Student: The target has an exposed helical asparagine, where a binder can reach both side chain and backbone. The protein is TsaE, a tRNA threonylcarbamoyladenosine biosynthesis protein from Flavobacteriales, and the binder is a nanobody.

Target sequence: MYSYKAHTVDDLIKPAKKIVSLINDHSIFTFKGDMGSGKTTLIGVVCKLLETEPASSPTYAIINSYKSTKIGDVFHFDCYRLNNQNEAIESGLDEIIYSGSPCFIEWADKIQNLLPNKFVEVKIEPHNTYRTITITL

Starting nanobody: QVQLQESGGGLVQPGGSLRLSCAASGTTISKTRNGWYRQAPGKERELVASIFPTGSTGYAESVEGRFTISRDNVKNTLYLQMNSLKPEDTAMYYCRDFRYDSWGQGTQVTVSS

Here is the predicted structure of the unmutated complex.
Amino acid sequence: MYSYKAHTVDDLIKPAKKIVSLINDHSIFTFKGDMGSGKTTLIGVVCKLLETEPASSPTYAIINSYKSTKIGDVFHFDCYRLNNQNEAIESGLDEIIYSGSPCFIEWADKIQNLLPNKFVEVKIEPHNTYRTITITL
Amino acid sequence: QVQLQESGGGLVQPGGSLRLSCAASGTTISKTRNGWYRQAPGKERELVASIFPTGSTGYAESVEGRFTISRDNVKNTLYLQMNSLKPEDTAMYYCRDFRYDSWGQGTQVTVSS
């Protein structure tokens, strides 16, 4: 378990570097927090450290594919507007989740039954002047 | 159902080479990330090299330039070519399939002057 305090976007570099280091052993990373808590911002910092660029357009807006010069395919799932888990299966989420490629998942409770038993949870909790980022294995 | 069997370990002099193999069944290695890990006595197991479905590879800093991970999709076999071996590379080497989180039993590599 790792904990970080962030007052600015630059303070996200340390937890993002930790997430990048965990890719060696893990592929599934869930990002938990309320709307506007900074989930997408933190994922963006991670993707920048991985030197990603957008890949071919996804079939659904839920899945964003990127190509990292360092590690290959990287996926960002935004499950906020997912209607049901059948839609996720039809989009191929289960195949991607179990491929071993890094998956950064927002609103993962929408696909709880598709997740493997082992995943990294990244929780972002806002406070008055800062955020706490907690990474749980 | 997933079975991973390492082979190719042994005793080698510093500066020597070995090639490890990991024969896989019950999984299709071309569709998932696979990796080689090592564990030295008294140390935690560490990732040495991995290969992704796209063919992209990653290496631990300590082995980069000396080790090469590869696969043969027809034989469903993962390889680790180890060159310029050092005493610090002495460890039990394991292959891992990330899809099923499955591990082999390991093969010993000993580099001794």

How do they meet?

Tutor: All structures and binding effects here are model predictions, not experimental findings. Numbering runs sequentially along each chain, with no antibody scheme.

That asparagine is the target's Asn24. The binder's Arg33 and Tyr37 hydrogen-bond to its backbone, and Leu47 rests against it. Binder Tyr37 and Arg96 also hydrogen-bond to target Asp25, while the binder's CDR2 loop lies by target Ile71 and Asp73. Each trial puts a mutation into the reference, the best design so far.

Student: Is the p.Thr28Ile variant worse at binding than the reference?

Tutor: No, it is predicted to be equivalent. Neither side chain at this CDR1 position keeps contact with the target. Elsewhere, binder Phe52 and Ser56 gain contacts around target Gly72 and Asp73, while Arg33 and Tyr37 lose hydrogen bonds to target Ile23 and Asp25, respectively. The reference stays.

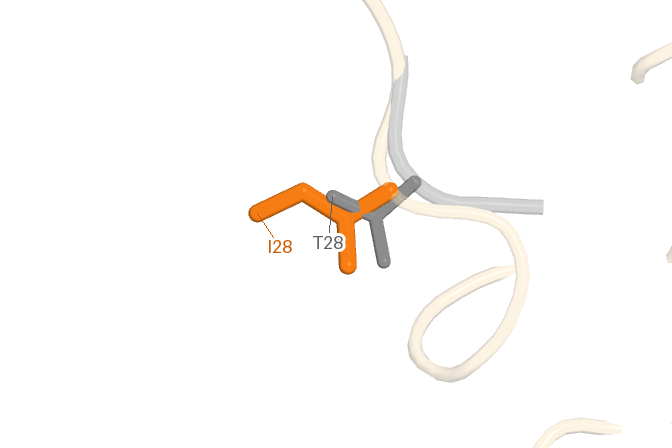
Close-up of p.Thr28Ile, old side chain gray and new orange, with no target residue near enough to appear in blue. Dashes in these pictures mark polar contacts in a single prediction; only those that persist from model to model count as bonds in the text.

Student: I'm tempted to drop p.Phe98Lys. Would that mean missing a better binder?

Tutor: No, drop it; predicted binding declines. Binder Phe98, in CDR3, lies against target Asp25. Lysine might seem a natural partner for that acid, but the variant has no reliable placement. A flexible, charged chain may be a poor substitute for the ring's broad surface.

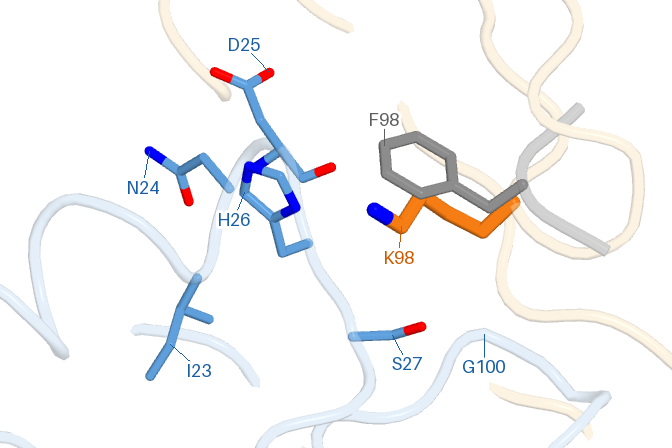
Close-up of p.Phe98Lys with target Asn24, Asp25 and Gly100.

Student: Would you tag p.Ser56Tyr as better, worse or a tie?

Tutor: Worse, as modelled. Binder Ser56, in CDR2, only grazes target Lys67, Ile71 and Gly72. With tyrosine, the nanobody's position becomes uncertain, perhaps because a large ring crowds that stretch.

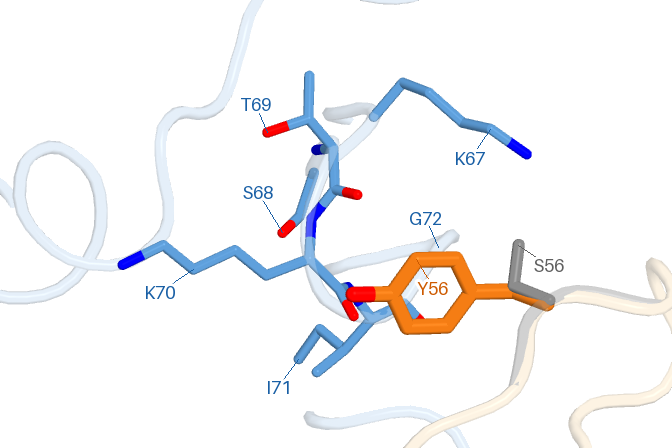
The p.Ser56Tyr variant laid onto the earlier design's pose, with target Lys67, Ile71 and Gly72.

Student: What is the expected outcome of p.Arg99Ile?

Tutor: Likely impaired relative to the reference. Binder Arg99, in CDR3, rests on target Tyr98, and isoleucine gives no dependable complex. Arginine's long chain and flat, charged tip suit an aromatic partner; a short, branched hydrocarbon probably cannot do the same job.

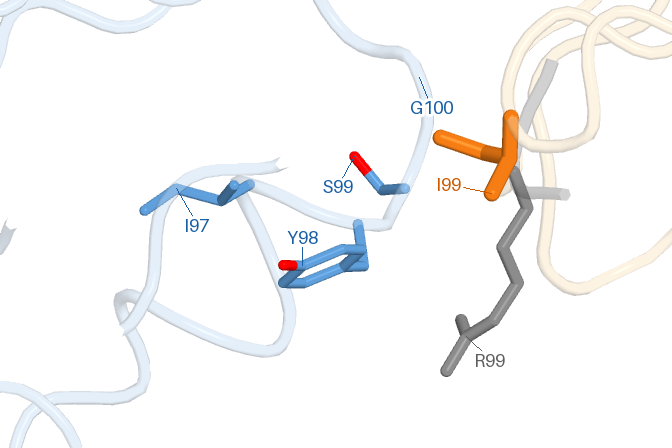
Close-up of p.Arg99Ile with target Tyr98, Ser99 and Gly100.

Student: Suppose someone swaps in p.Arg33Asn. Is that an upgrade?

Tutor: No, a predicted downgrade. From CDR1, binder Arg33 hydrogen-bonds to the backbone of target Ile23 and Asn24, lies against Asn24 and Gly100, and forms a backbone-to-backbone hydrogen bond with Ser99. Asparagine can donate hydrogen bonds too, but is probably too short to span these segments, and no clear binding arrangement emerges.

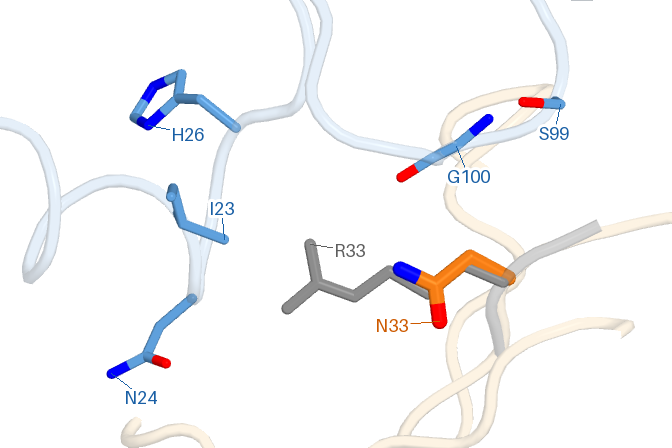
The p.Arg33Asn variant laid onto the earlier design's pose, with target Ile23, Asn24, Ser99 and Gly100.

Student: Does p.Phe52Trp tend to improve or spoil binding?

Tutor: It is predicted to spoil it. Binder Phe52, in CDR2, nestles against target Ile71 and Pro102, a nonpolar pairing. Tryptophan is also aromatic, yet leaves the pose unresolved. Its larger ring system may not fit the space.

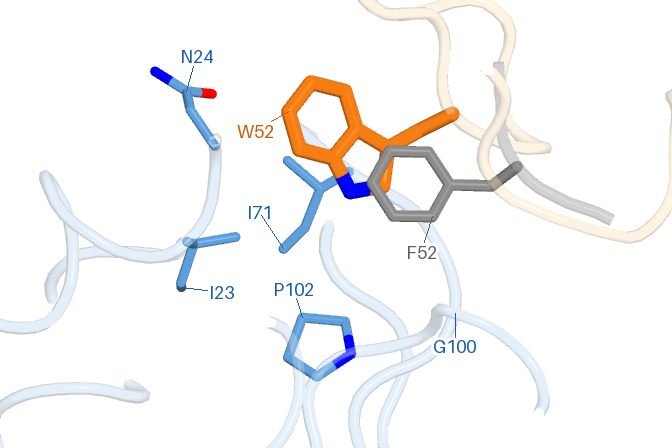
Close-up of p.Phe52Trp with target Ile71, Gly100 and Pro102.

Student: Is p.Ser56Asp worse than the reference?

Tutor: No, it is predicted to be far better. Where serine only brushed the surface, aspartate forms a salt bridge with target Lys67 and sits against Gly72. Binder Thr32 gains a hydrogen bond to the backbone of target Tyr98, and binder Phe98 now meets target Gly100. Binder Tyr37 loses its bond to target Asp25, and binder Thr54 leaves target Asp73.

A compact acid plausibly suits the nearby lysine, though the wider resettling may matter too. This becomes the reference.

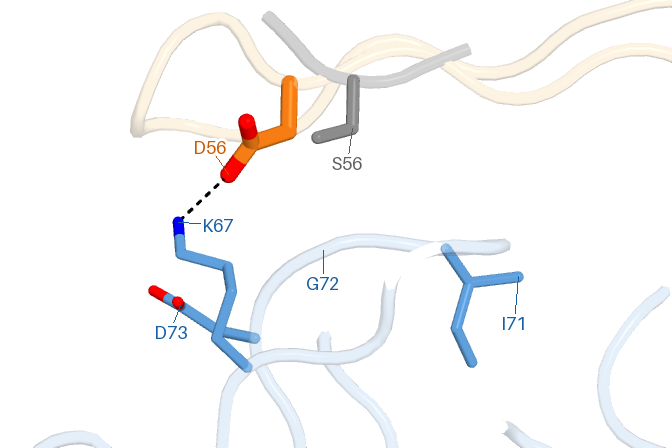
Close-up of p.Ser56Asp with target Lys67, Ile71, Gly72 and Asp73.

Student: Would skipping p.Asp101Glu mean missing a better binder?

Tutor: No, expected binding falls sharply. In this reference, binder Asp101 in CDR3 makes a salt bridge with target Lys118. Glutamate keeps the charge, but the complex is no longer placed with confidence. The extra methylene may misposition the acid or disturb the loop.

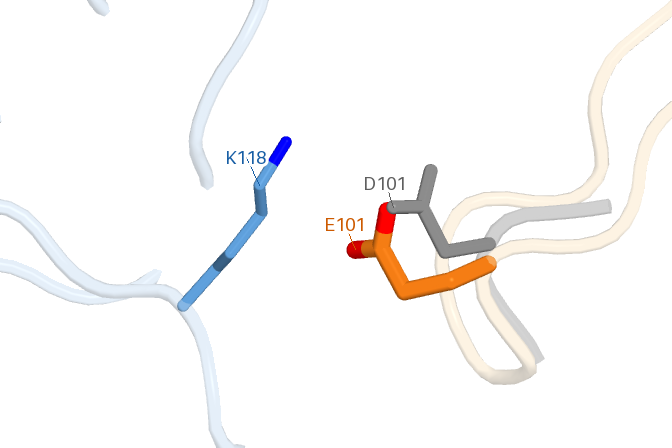
Close-up of p.Asp101Glu with target Lys118.

Student: Better, worse or tie for p.Phe98Ile?

Tutor: Much worse, by prediction. The binder's ring now lies on target Gly100, and isoleucine yields no trustworthy pose. Glycine leaves its backbone open to a flat partner, so shape may matter here as well as hydrophobicity.

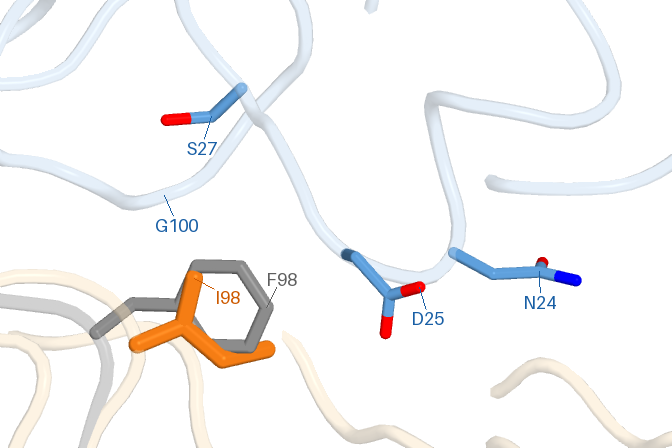
The p.Phe98Ile variant laid onto the earlier design's pose, with target Asn24, Asp25 and Gly100.

Student: What should I expect from p.Pro53Ser?

Tutor: Likely severe impairment. Binder Pro53 makes only glancing contact with target Ser99, yet the serine variant has no well-defined placement. So light a contact doesn't explain the loss. Proline restricts the backbone, and may be holding CDR2 in shape.

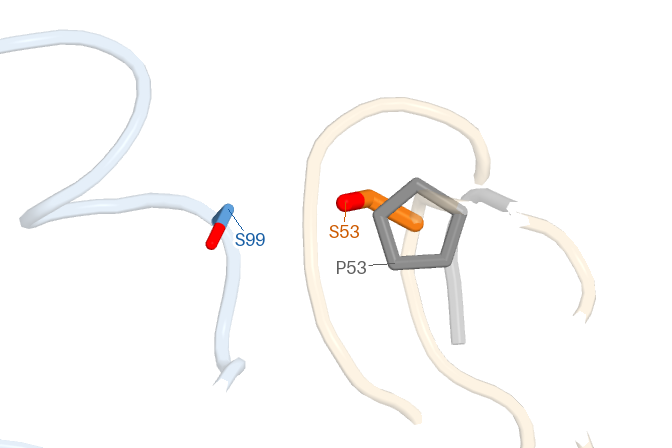
Close-up of p.Pro53Ser with target Ser99.

Student: Would p.Arg33Ser be an upgrade?

Tutor: No, a steep downgrade in the model. In this reference, the binder's arginine bonds to the backbones of target Ile23 and Ser99 and covers Gly100. With serine, the docking is uncertain. Like asparagine, it offers polarity but presumably lacks the reach.

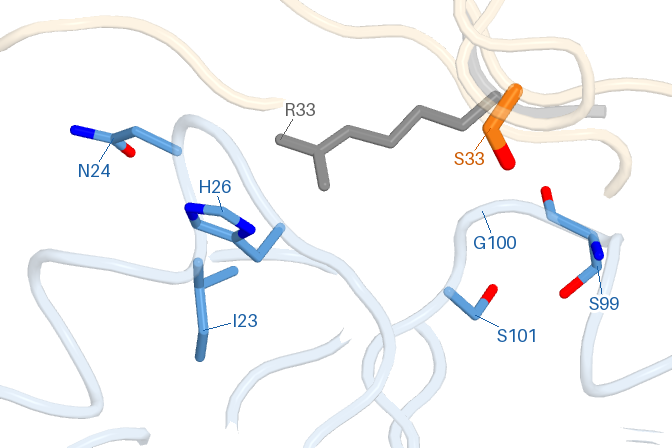
The p.Arg33Ser variant laid onto the earlier design's pose, with target Ile23, Ser99 and Gly100.

Student: Does p.Gly58Ile help binding or harm it?

Tutor: It is predicted to help. Binder Gly58, in CDR2, has no lasting target contact. Isoleucine reaches target Ile71, and binder Asp56 now presses against that residue too. Covering an exposed hydrophobic side chain is a plausible source of the gain. The mutation joins Asp56 in the new reference.

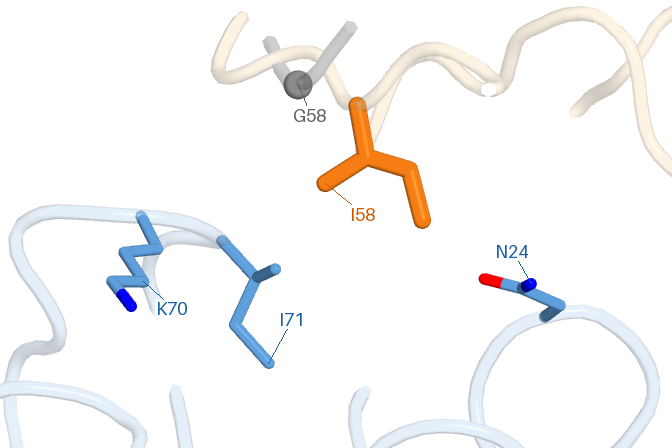
Close-up of p.Gly58Ile with target Asn24, Lys70 and Ile71.

Student: Is p.Phe98Asn worse than that reference?

Tutor: Yes, it is predicted to be far worse. Replacing the ring over target Gly100 with a small amide leaves no convincing complex. Charged, aliphatic and polar replacements have all fared worse, which suggests a need for the flat aromatic face.

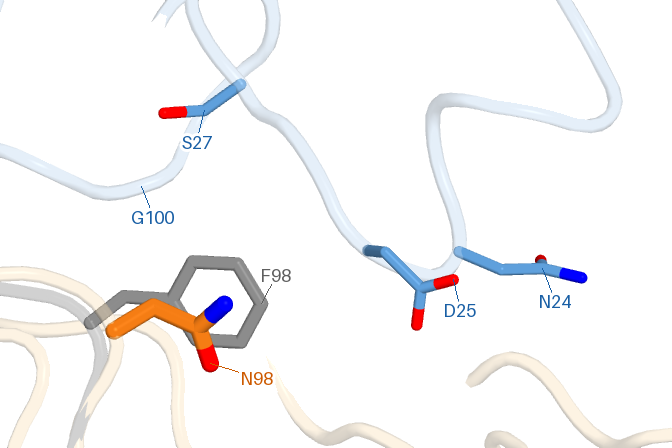
The p.Phe98Asn variant laid onto the earlier design's pose, with target Asn24, Asp25 and Gly100.

Student: If I drop p.Arg33Gly, do I lose a better binder?

Tutor: No, computed binding declines steeply, and the pose becomes unreliable. Glycine has no side chain to reach the backbone of target Ile23 and Asn24 or to cover Gly100. It could in principle keep the main-chain bond to target Ser99, as could asparagine and serine, so that bond alone seems insufficient.

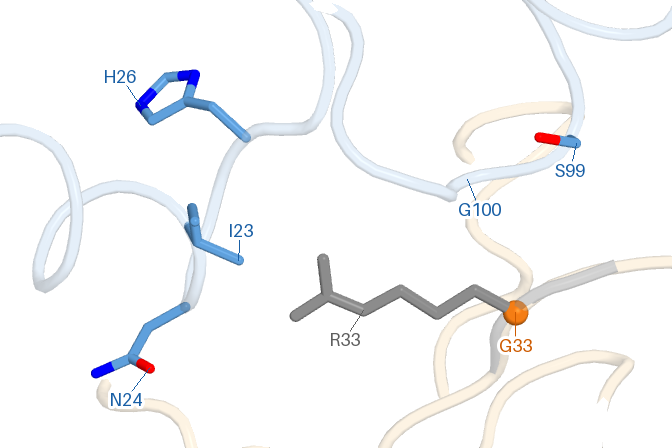
The p.Arg33Gly variant laid onto the earlier design's pose, with target Ile23, Asn24, Ser99 and Gly100.

Student: Which tag goes on p.Asp56Gly?

Tutor: A predicted tie, so Asp56 stays. In this reference, the aspartate lies against target Ile71 and Gly72 without the earlier Lys67 salt bridge, while glycine merely skims Ile71. The charge therefore looks dispensable once binder Ile58 is present. Aspartate and glycine both accommodate tight turns, so loop shape might explain their edge over serine and tyrosine, but the contacts don't settle it.

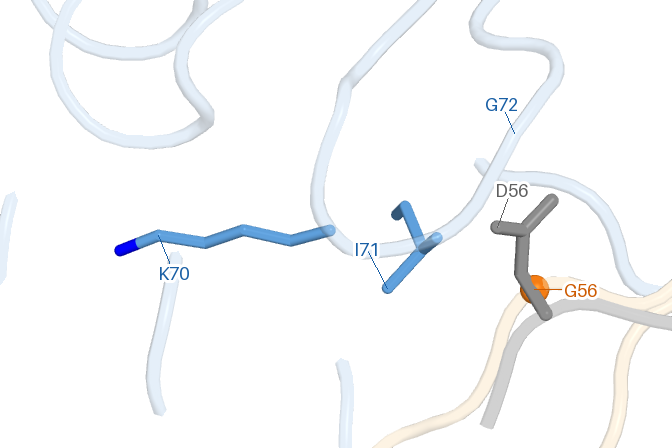
Close-up of p.Asp56Gly with target Lys70, Ile71 and Gly72.

Student: What is the forecast for p.Arg99Lys?

Tutor: Likely much weaker binding. Binder Arg99 now pairs with target Glu95 in a salt bridge while resting on Tyr98. Lysine keeps the tyrosine contact but loses the bridge. Binder Phe98 also comes off target Gly100, although binder Tyr37 regains its hydrogen bond to target Asp25. Taken with the isoleucine result, this suggests that arginine's broad guanidinium group matters beyond its charge.

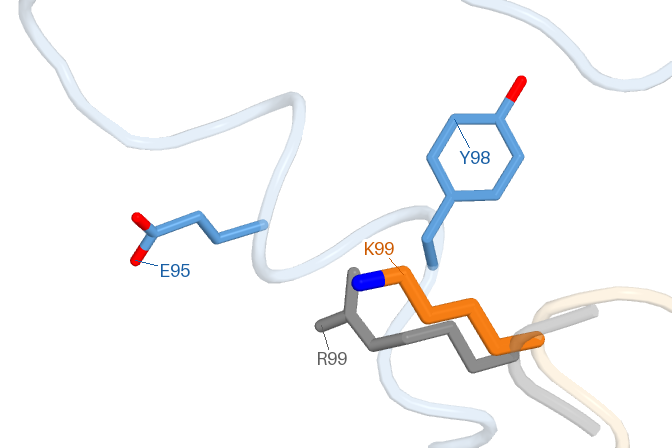
Close-up of p.Arg99Lys with target Glu95 and Tyr98.

Student: Suppose p.Thr32Tyr goes in. Is that an upgrade?

Tutor: Yes, a predicted upgrade. Binder Thr32, in CDR1, hydrogen-bonds to the backbone of target Ser99 in this reference. Tyrosine lies against that serine instead, and binder Thr54 gains contact with target Gly72. Broader coverage of the loop may outweigh the lost hydrogen bond. This variant becomes the reference.

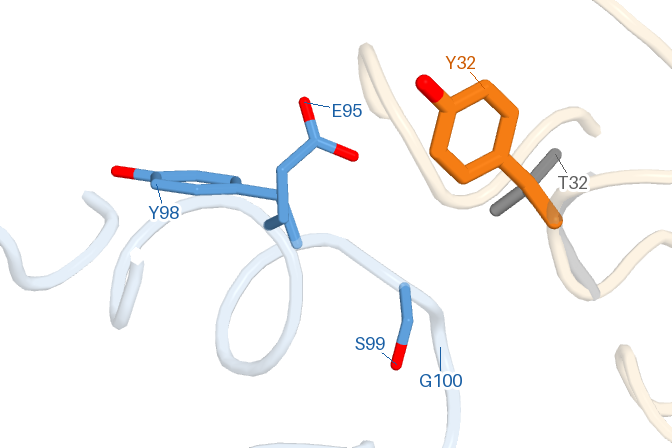
Close-up of p.Thr32Tyr with target Tyr98, Ser99 and Gly100.

Student: Does p.Thr57Arg improve binding or spoil it?

Tutor: Neither, according to the prediction. At this CDR2 position, threonine and arginine both make only marginal contact with target Lys70. The added charge apparently finds little to engage, and the reference is unchanged.

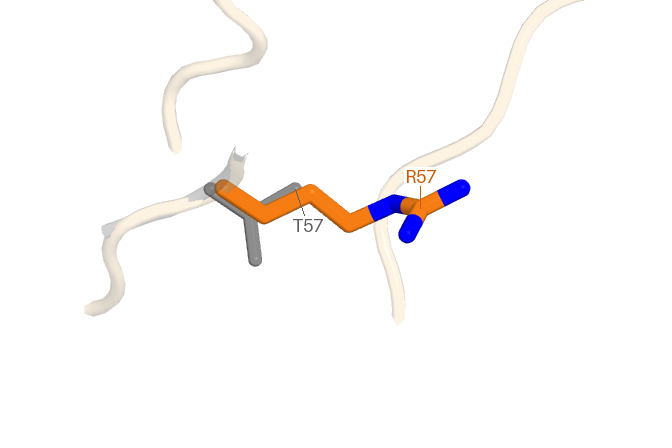
Close-up of p.Thr57Arg, with no target residue near enough to be drawn.

Student: Which design comes out best overall?

Tutor: The one carrying p.Ser56Asp, p.Gly58Ile and p.Thr32Tyr. It is predicted to bind far better than the start, with a confidently modelled interface.

Final nanobody: QVQLQESGGGLVQPGGSLRLSCAASGTTISKYRNGWYRQAPGKERELVASIFPTGDTIYAESVEGRFTISRDNVKNTLYLQMNSLKPEDTAMYYCRDFRYDSWGQGTQVTVSS

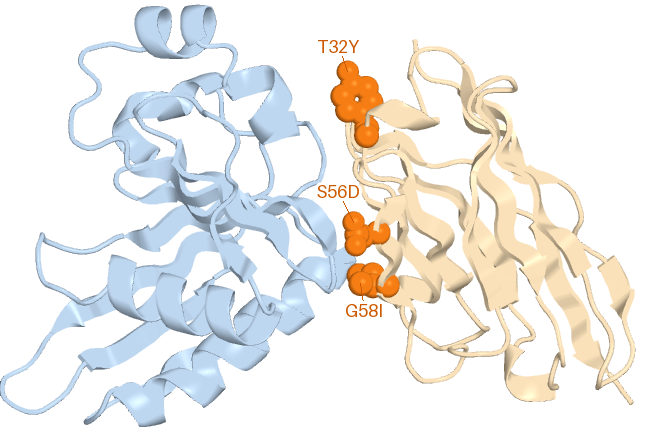
The whole final complex, target pale blue and binder pale orange, with side chains that differ from the start as orange spheres.

Student: So what does this target want from a binder?

Tutor: The predictions favor arginine at binder position 33 to link the backbone of target Ile23 and Asn24 with the Ser99 and Gly100 loop. They favor phenylalanine at 98 over target Gly100, arginine at 99 against target Tyr98, and tyrosine at 32 beside target Ser99. Binder Tyr37, Leu47 and Arg96 keep contacts around target Asn24 and Asp25, though their importance is untested.

Near target Ile71 and Gly72, they favor phenylalanine at binder position 52, proline at 53, aspartate or glycine at 56, and isoleucine at 58. That isoleucine's contact does not persist in the final model, so its role is less certain. Positions 28 and 57 appear to offer little.

They argue against shortening Arg33, removing the ring at 98, or putting bulkier aromatics at 52 and 56. Even conservative swaps, lysine for Arg99 or glutamate for Asp101, are predicted to cost heavily, so matching the charge without the shape appears not to be enough.